The target is a transcription factor zinc-finger domain-containing protein from Xanthomonadales.

Target sequence: MASLCPYCKDRELNPTRIEQSLPALGCEHCGGTLLSLVSYRHWRERQPAQDDATADAPIEVKDTPLALQCPKCDRFMSKFRLTADTRNHVDLCVHCDEVWLDNGEWHLIDRLALAGSLTRVFTQPWQLHVRHVEAERRAEERWADRLGDDYDRARELQTWLRDNPNARDVLTYLQQVLDDLPR

Starting minibinder: VASERLAEDFLQVLRNQAYLGDFDEAELRRYVRSFERYGIEFTADFERRADRIIRRALRRRRRRR

All structures and binding effects described here are computed, not measured.

## Round 1: Gly21 and Asp22

In the loop after the binder's first helix, the edits are Gly21 to Asn and Asp22 to Ala. Gly21 grazes target Arg131, while Asp22 forms a salt bridge with target Arg81 and a hydrogen bond with target His89. After these edits, predicted affinity is far lower than for the starting design, which remains the reference. No reliable bound structure emerges to explain why.

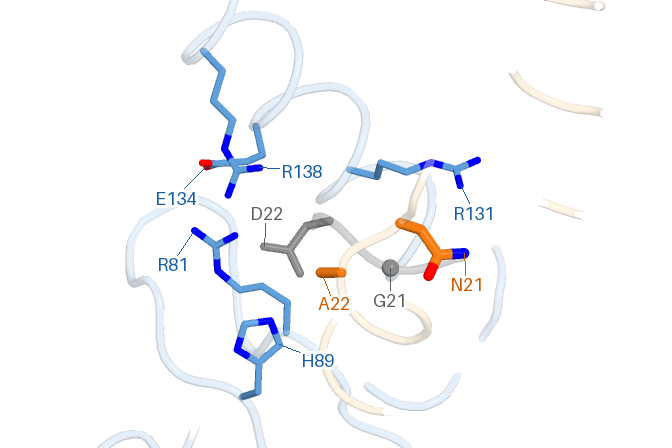
Gly21 to Asn and Asp22 to Ala, overlaid on the reference pose near target Arg81, His89 and Arg131, with old side chains gray, new ones orange and target residues blue. These views use one predicted model apiece and draw its polar contacts as dashes; some don't hold up in repeat predictions, and the text doesn't count them.

## Round 2: Phe10, Tyr19 and Arg64

The first helix takes Phe10 to Leu and Tyr19 to Glu, and the tail Arg64 to Glu. Phe10 rests against target Ala67 and Phe76, Tyr19's backbone hydrogen-bonds to target Arg131, and Arg64 lies near that same arginine. The predicted effect is strongly unfavorable for binding. The variant cannot be placed with confidence, and no edit can be singled out.

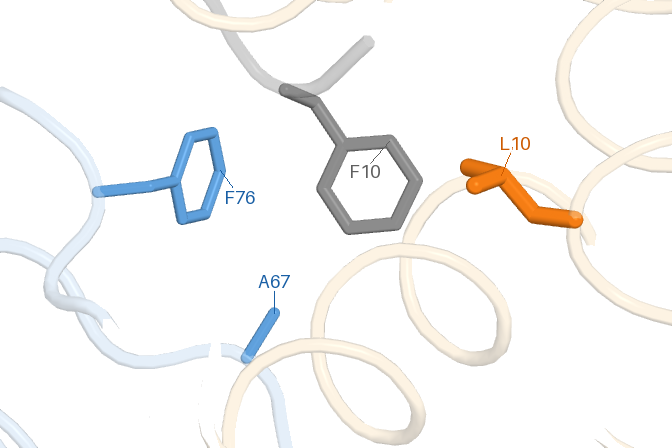
Phe10 to Leu, overlaid on the reference pose beside target Ala67 and Phe76.

## Round 3: Gly21 and Tyr31

Gly21 to Asn accompanies Tyr31 to Trp in the second helix, where the tyrosine lies against target Ala67 and Lys79. When you put both into the binder, predicted affinity falls sharply. The binding geometry is too uncertain to suggest a cause.

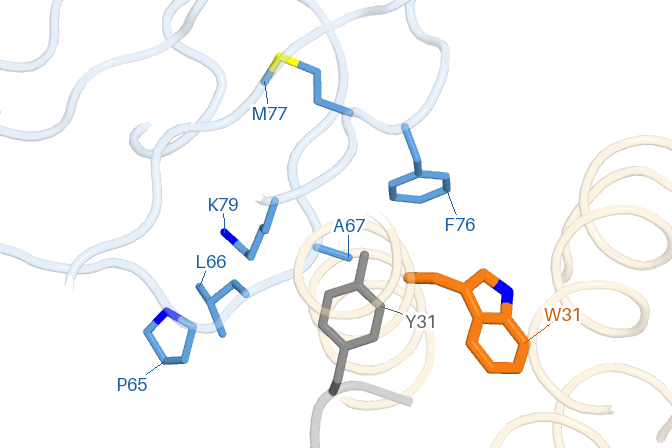
Tyr31 to Trp, overlaid on the reference pose near target Ala67 and Lys79.

## Round 4: Glu27, Arg37 and Arg61

The second helix takes Glu27 to Leu and Arg37 to Gln, and the third Arg61 to Lys. Glu27 pairs with target Arg87 and Arg138, Arg37 hydrogen-bonds to target Tyr7 and Lys9, and Arg61 sits near target Arg131. Next to the reference, this variant is predicted to bind far worse.

Leu27 finds no lasting partner, Gln37 only brushes the target, and Lys61 leans on target Arg131. Binder Ser34 also loses its bond to the backbone of target Ala67. The thinning of hydrogen bonds along the second helix may contribute.

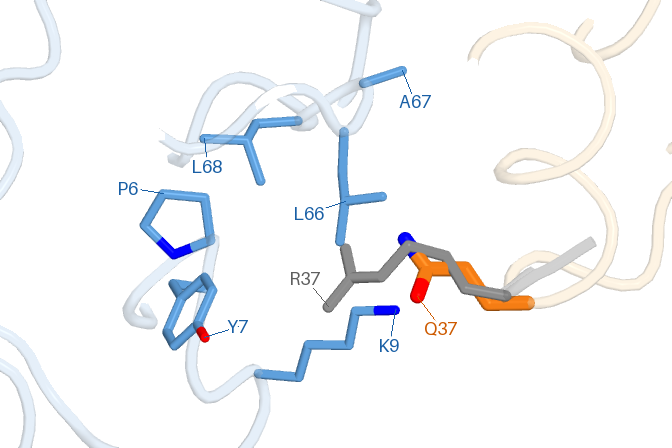
Arg37 to Gln near target Tyr7, Lys9 and Leu66.

## Round 5: Tyr31

Tyr31 to Trp comes alone, enlarging the ring that meets target Ala67 and Lys79. With this edit, predicted binding suffers. The indole keeps both contacts, reaches target Leu66 and hydrogen-bonds to the backbone of target Pro65, but binder Arg37 loses its hold on target Lys9. In this setting, fitting the larger ring may cost more than it gains.

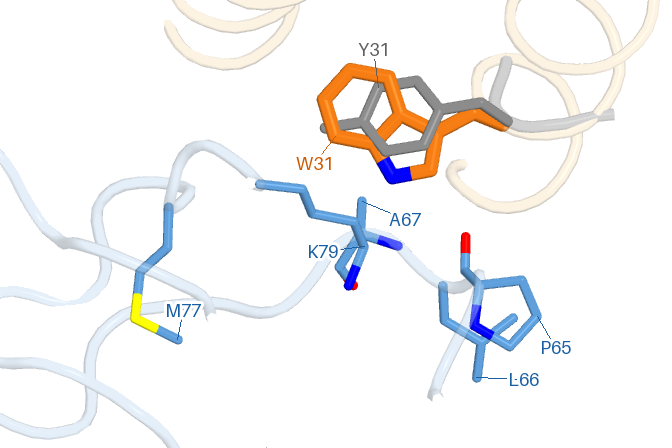
Tyr31 to Trp among target Pro65, Leu66, Ala67 and Lys79.

## Round 6: Phe10 and Gly21

Phe10 to Leu removes the ring beside target Ala67 and Phe76, while Gly21 to Asn adds a side chain near target Arg131. The prediction classes this mutant as strongly affinity-reducing. Lost aromatic packing could matter, but there is no dependable complex to inspect.

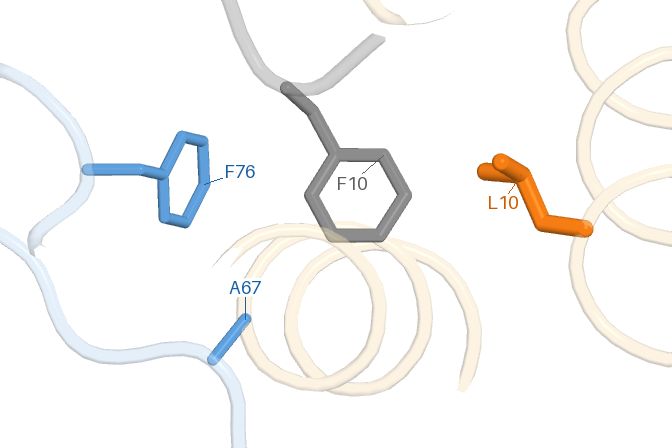
Phe10 to Leu, superposed on the reference pose at target Ala67 and Phe76.

## Round 7: Glu27, Ser34 and Phe35

The second helix takes Glu27 to Tyr, Ser34 to Glu and Phe35 to Trp. The old residues respectively pair with target Arg87 and Arg138, bond to the backbone of target Ala67, and touch target Phe76. After these edits, predicted affinity is far lower. No clear binding mode appears, so crowding by the larger side chains is only a guess.

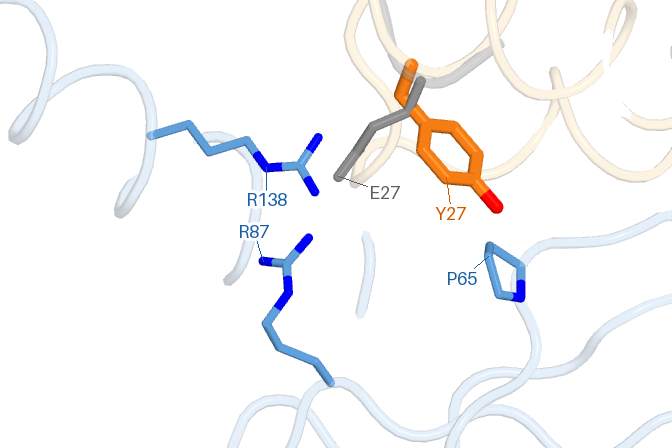
Glu27 to Tyr, overlaid on the reference pose near target Pro65, Arg87 and Arg138.

## Round 8: Leu20, Gly21 and Asp22

Leu20 to Thr joins Gly21 to Asn and Asp22 to Ala. Leu20 ends the first helix against target Gln124, just before the loop that meets target Arg81, His89 and Arg131. The predicted effect is favorable for binding, and all three edits enter the reference.

Thr20 touches the target only lightly. Asn21 bonds to the backbone of target Lys79 and rests on target Phe80. Ala22 nestles against target Arg81, Val130 and Arg131, its backbone bonding to target His89 and Gln127. Only Thr20 distinguishes this variant from round 1, so the smaller residue may let the altered loop settle.

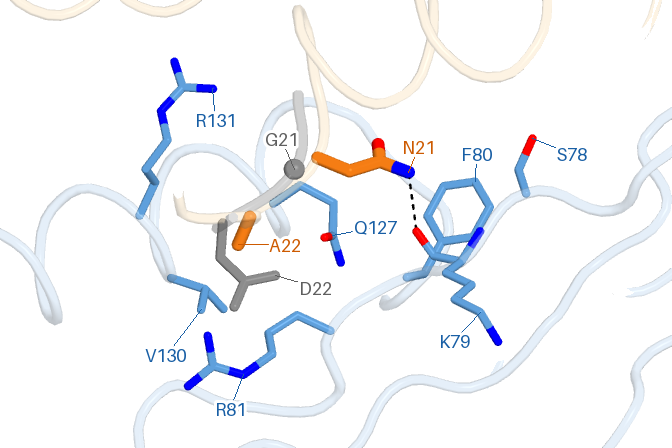
Gly21 to Asn and Asp22 to Ala among target Lys79, Phe80, Arg81 and Gln127.

## Round 9: Gln17, Thr20 and Ala22

The edits are Gln17 to Thr, Thr20 to Gln and Ala22 to His. Gln17, in the first helix, bonds to the backbone of target Lys79, Thr20 skims the target helix around Gln127, and Ala22 sits against target Arg81 and Val130. When you put these into the binder, predicted affinity falls.

Thr17 loses steady contact, Gln20 makes little, and His22 lacks alanine's backbone hydrogen bonds. Binder Asn21 also releases target Lys79 and Phe80, suggesting a displaced loop.

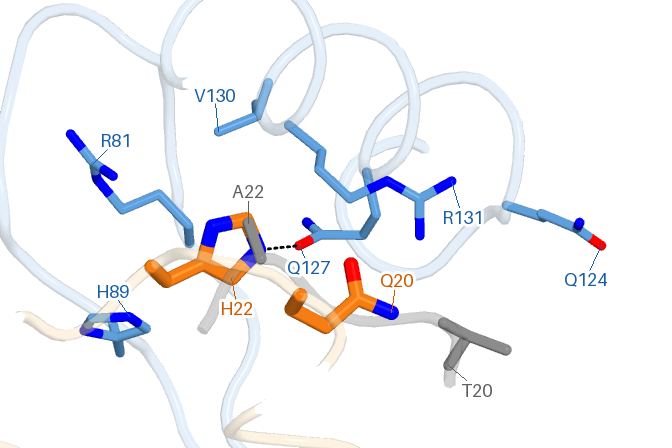
Thr20 to Gln and Ala22 to His near target Gln127, Val130 and Arg131.

## Round 10: Ala22

Ala22 to Glu places an acid where the methyl group meets target Arg81, Val130 and Arg131. Next to the reference, the variant is predicted to bind worse. Glu22 gains a salt bridge with target Arg138, but the backbone bonds at this position vanish and binder Asn21 leaves target Phe80. A close fit seems to matter more here than charge pairing.

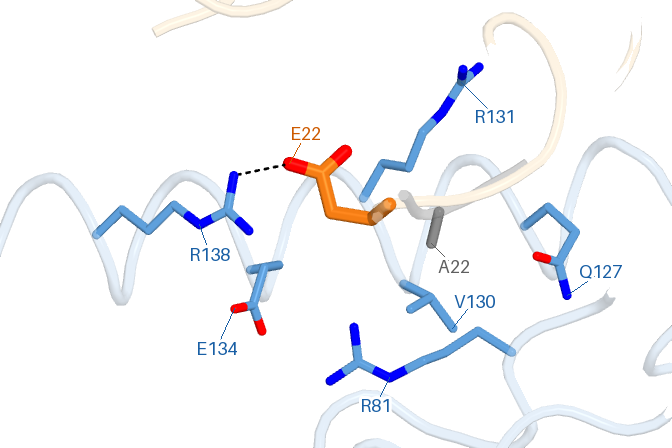
Ala22 to Glu near target Arg131, Glu134 and Arg138.

## Round 11: Tyr31

Tyr31 to Trp is tried in the current reference, where the tyrosine touches target Leu66, Ala67 and Lys79. With this edit, predicted binding improves, and Trp31 is carried forward.

The indole lies against target Pro65, Ala67 and Lys79. Binder Ser34 and Arg37 gain hydrogen bonds to the target backbone, although binder Asn21 and Ala22 lose some contacts. The contrast with round 5 suggests that the remodelled loop changes how the larger ring is accommodated.

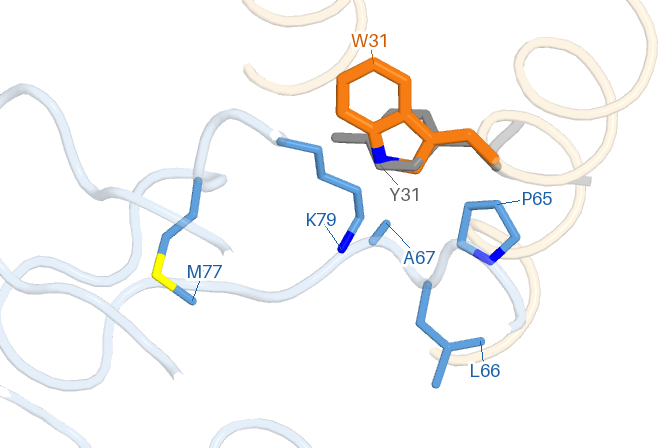
Tyr31 to Trp beside target Pro65, Ala67 and Lys79.

## Round 12: Phe10

Phe10 to Leu, alone, replaces the first-helix ring that touches target Ala67 and Phe76. The prediction classes this mutant as strongly affinity-reducing. Leu10 reaches only target Phe76, and binder Asp9 loses its contact with target Arg75 and its bond to the target backbone. The broad ring probably supports its neighbors as well as filling space.

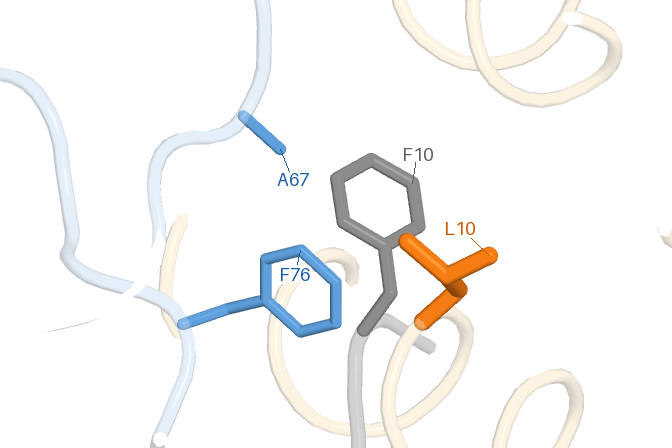
Phe10 to Leu beside target Ala67 and Phe76.

## Round 13: Phe23 and Arg65

Phe23 to Ile in the loop accompanies Arg65 to Gln at the binder's C-terminus. Phe23 touches target Pro65, Lys79 and His89, whereas Arg65 has no lasting partner. After these edits, predicted affinity is higher, and both join the reference.

Ile23 touches only target Lys79, and Gln65 stays free. Binder Asn21 regains target Lys79 and Phe80, though some packing elsewhere is lost. A smaller residue at 23 may ease the loop into place, but neither edit is tested alone.

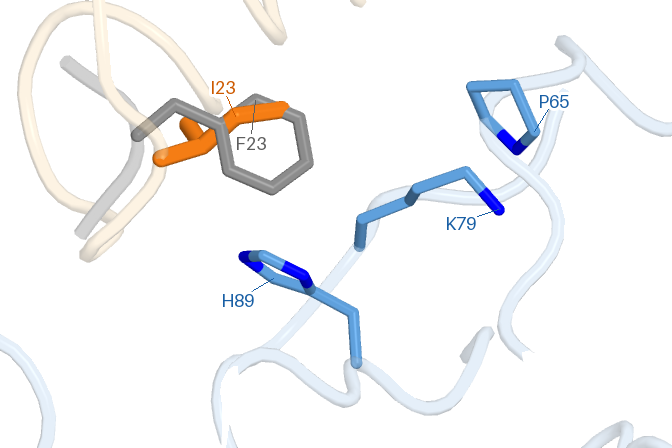
Phe23 to Ile near target Pro65, Lys79 and His89.

## Round 14: Glu27

Glu27 to Phe replaces the second-helix acid that pairs with target Arg87. The predicted effect is about neutral for binding, and the reference keeps Glu27. The ring spreads across target Asp63, Thr64, Pro65, Lys79 and His89, so new packing plausibly offsets the missing salt bridge.

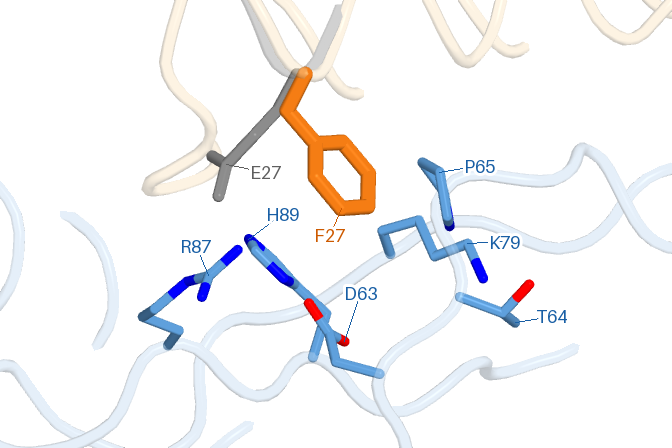
Glu27 to Phe among target Asp63, Pro65, Arg87 and His89.

## Round 15: Val13 and Ala22

Val13 to Phe comes with Ala22 to Asn. Val13, in the first helix, contacts target Phe76 and Ser78, and Ala22 contacts target Arg81, Val130 and Arg131. When you put both into the binder, predicted affinity falls steeply.

Phe13 reaches target Ala67 and Met77, and Asn22 bonds to target Gln127 and Arg131. However, binder Phe10 loses target Ala67, and binder Tyr19 and Asp24 lose polar links to target arginines. Either enlargement may push established contacts apart.

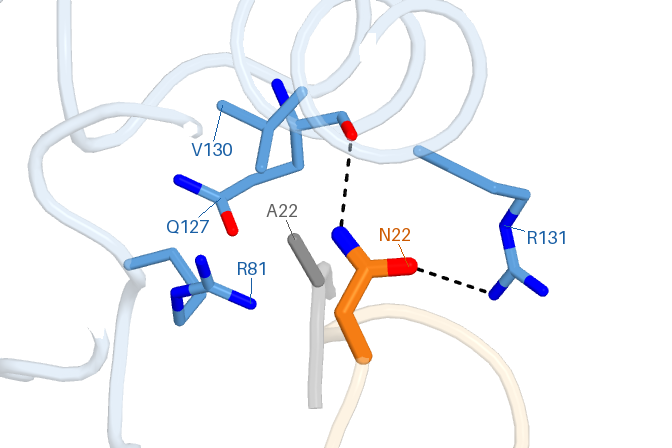
Ala22 to Asn near target Arg81, Gln127 and Arg131.

## Round 16: Gln17, Glu27 and Arg37

The edits are Gln17 to Met, Glu27 to Gln and Arg37 to Leu. Gln17 bonds to the target backbone at Lys79, Arg37 does so at Pro6 and Tyr7, and Glu27 pairs with target Arg87. Next to the reference, this variant is predicted to bind far worse. Its placement is unresolved, but methionine and leucine side chains cannot donate those hydrogen bonds, which may contribute.

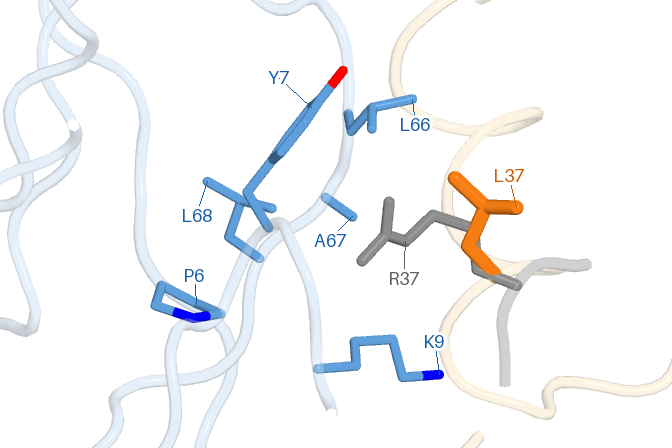
Arg37 to Leu, overlaid on the reference pose near target Pro6, Tyr7 and Lys9.

## Round 17: Ala22 and Tyr38

Ala22 to Ser, beside target Arg81 and Val130, accompanies Tyr38 to Asp in the second helix. Tyr38 lies against target Lys9, Gln69 and Phe76 and bonds to the backbone of target Ala67. With these edits, predicted binding suffers greatly.

Ser22 bonds to target Gln127 and keeps part of alanine's packing, while Asp38 makes only a salt bridge with target Lys9. Losing the tyrosine is a likely cause, although the edits are not separated.

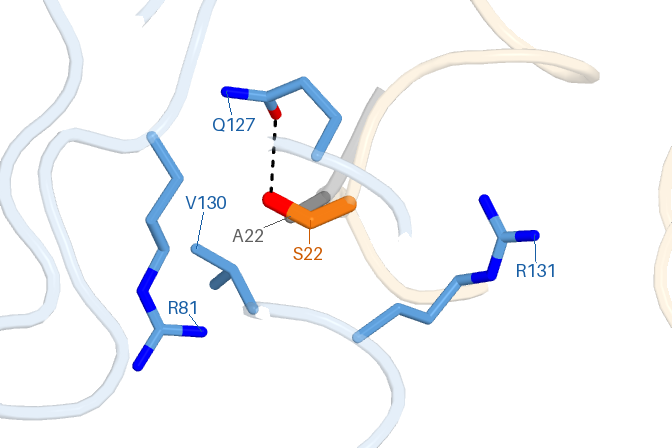
Ala22 to Ser near target Gln127, Val130 and Arg131.

## What the target wants

The best design comes from round 13 and is predicted to bind far better than the start, with a confidently modelled interface. It carries Leu20 to Thr, Gly21 to Asn, Asp22 to Ala, Phe23 to Ile, Tyr31 to Trp and Arg65 to Gln.

Final sequence: VASERLAEDFLQVLRNQAYTNAIDEAELRRWVRSFERYGIEFTADFERRADRIIRRALRRRRRRQ

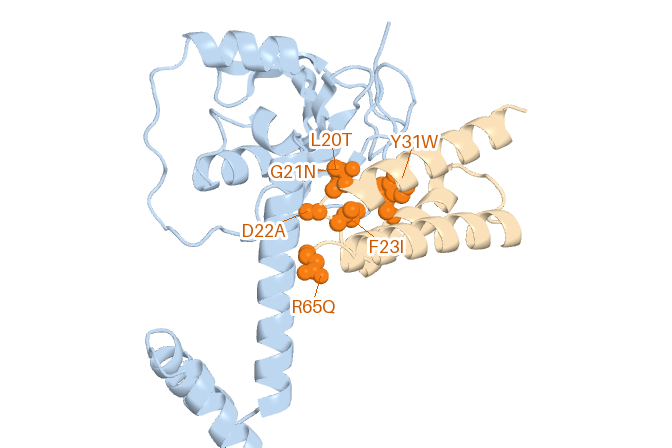
The final complex, with the target pale blue, the binder pale orange and side chains that differ from the start as orange spheres.

The predictions favor aromatic packing around target Ala67 and Phe76, supplied by binder Phe10, Phe35 and Tyr38, with the most direct evidence for Phe10. They also favor a compact Thr20–Asn21–Ala22–Ile23 segment, and Trp31 once positions 20 to 22 are remodelled. Binder Gln17, Ser34 and Arg37 offer hydrogen bonds to the target backbone and appear worth keeping, though none is edited alone. Binder Asp24 pairs with target Arg87 and Arg138, while position 27 accepts glutamate or phenylalanine.

The predictions disfavor leucine at binder position 10, side chains larger than alanine at 22, and combinations that strip away hydrogen bonds to the target backbone, even when a new salt bridge forms.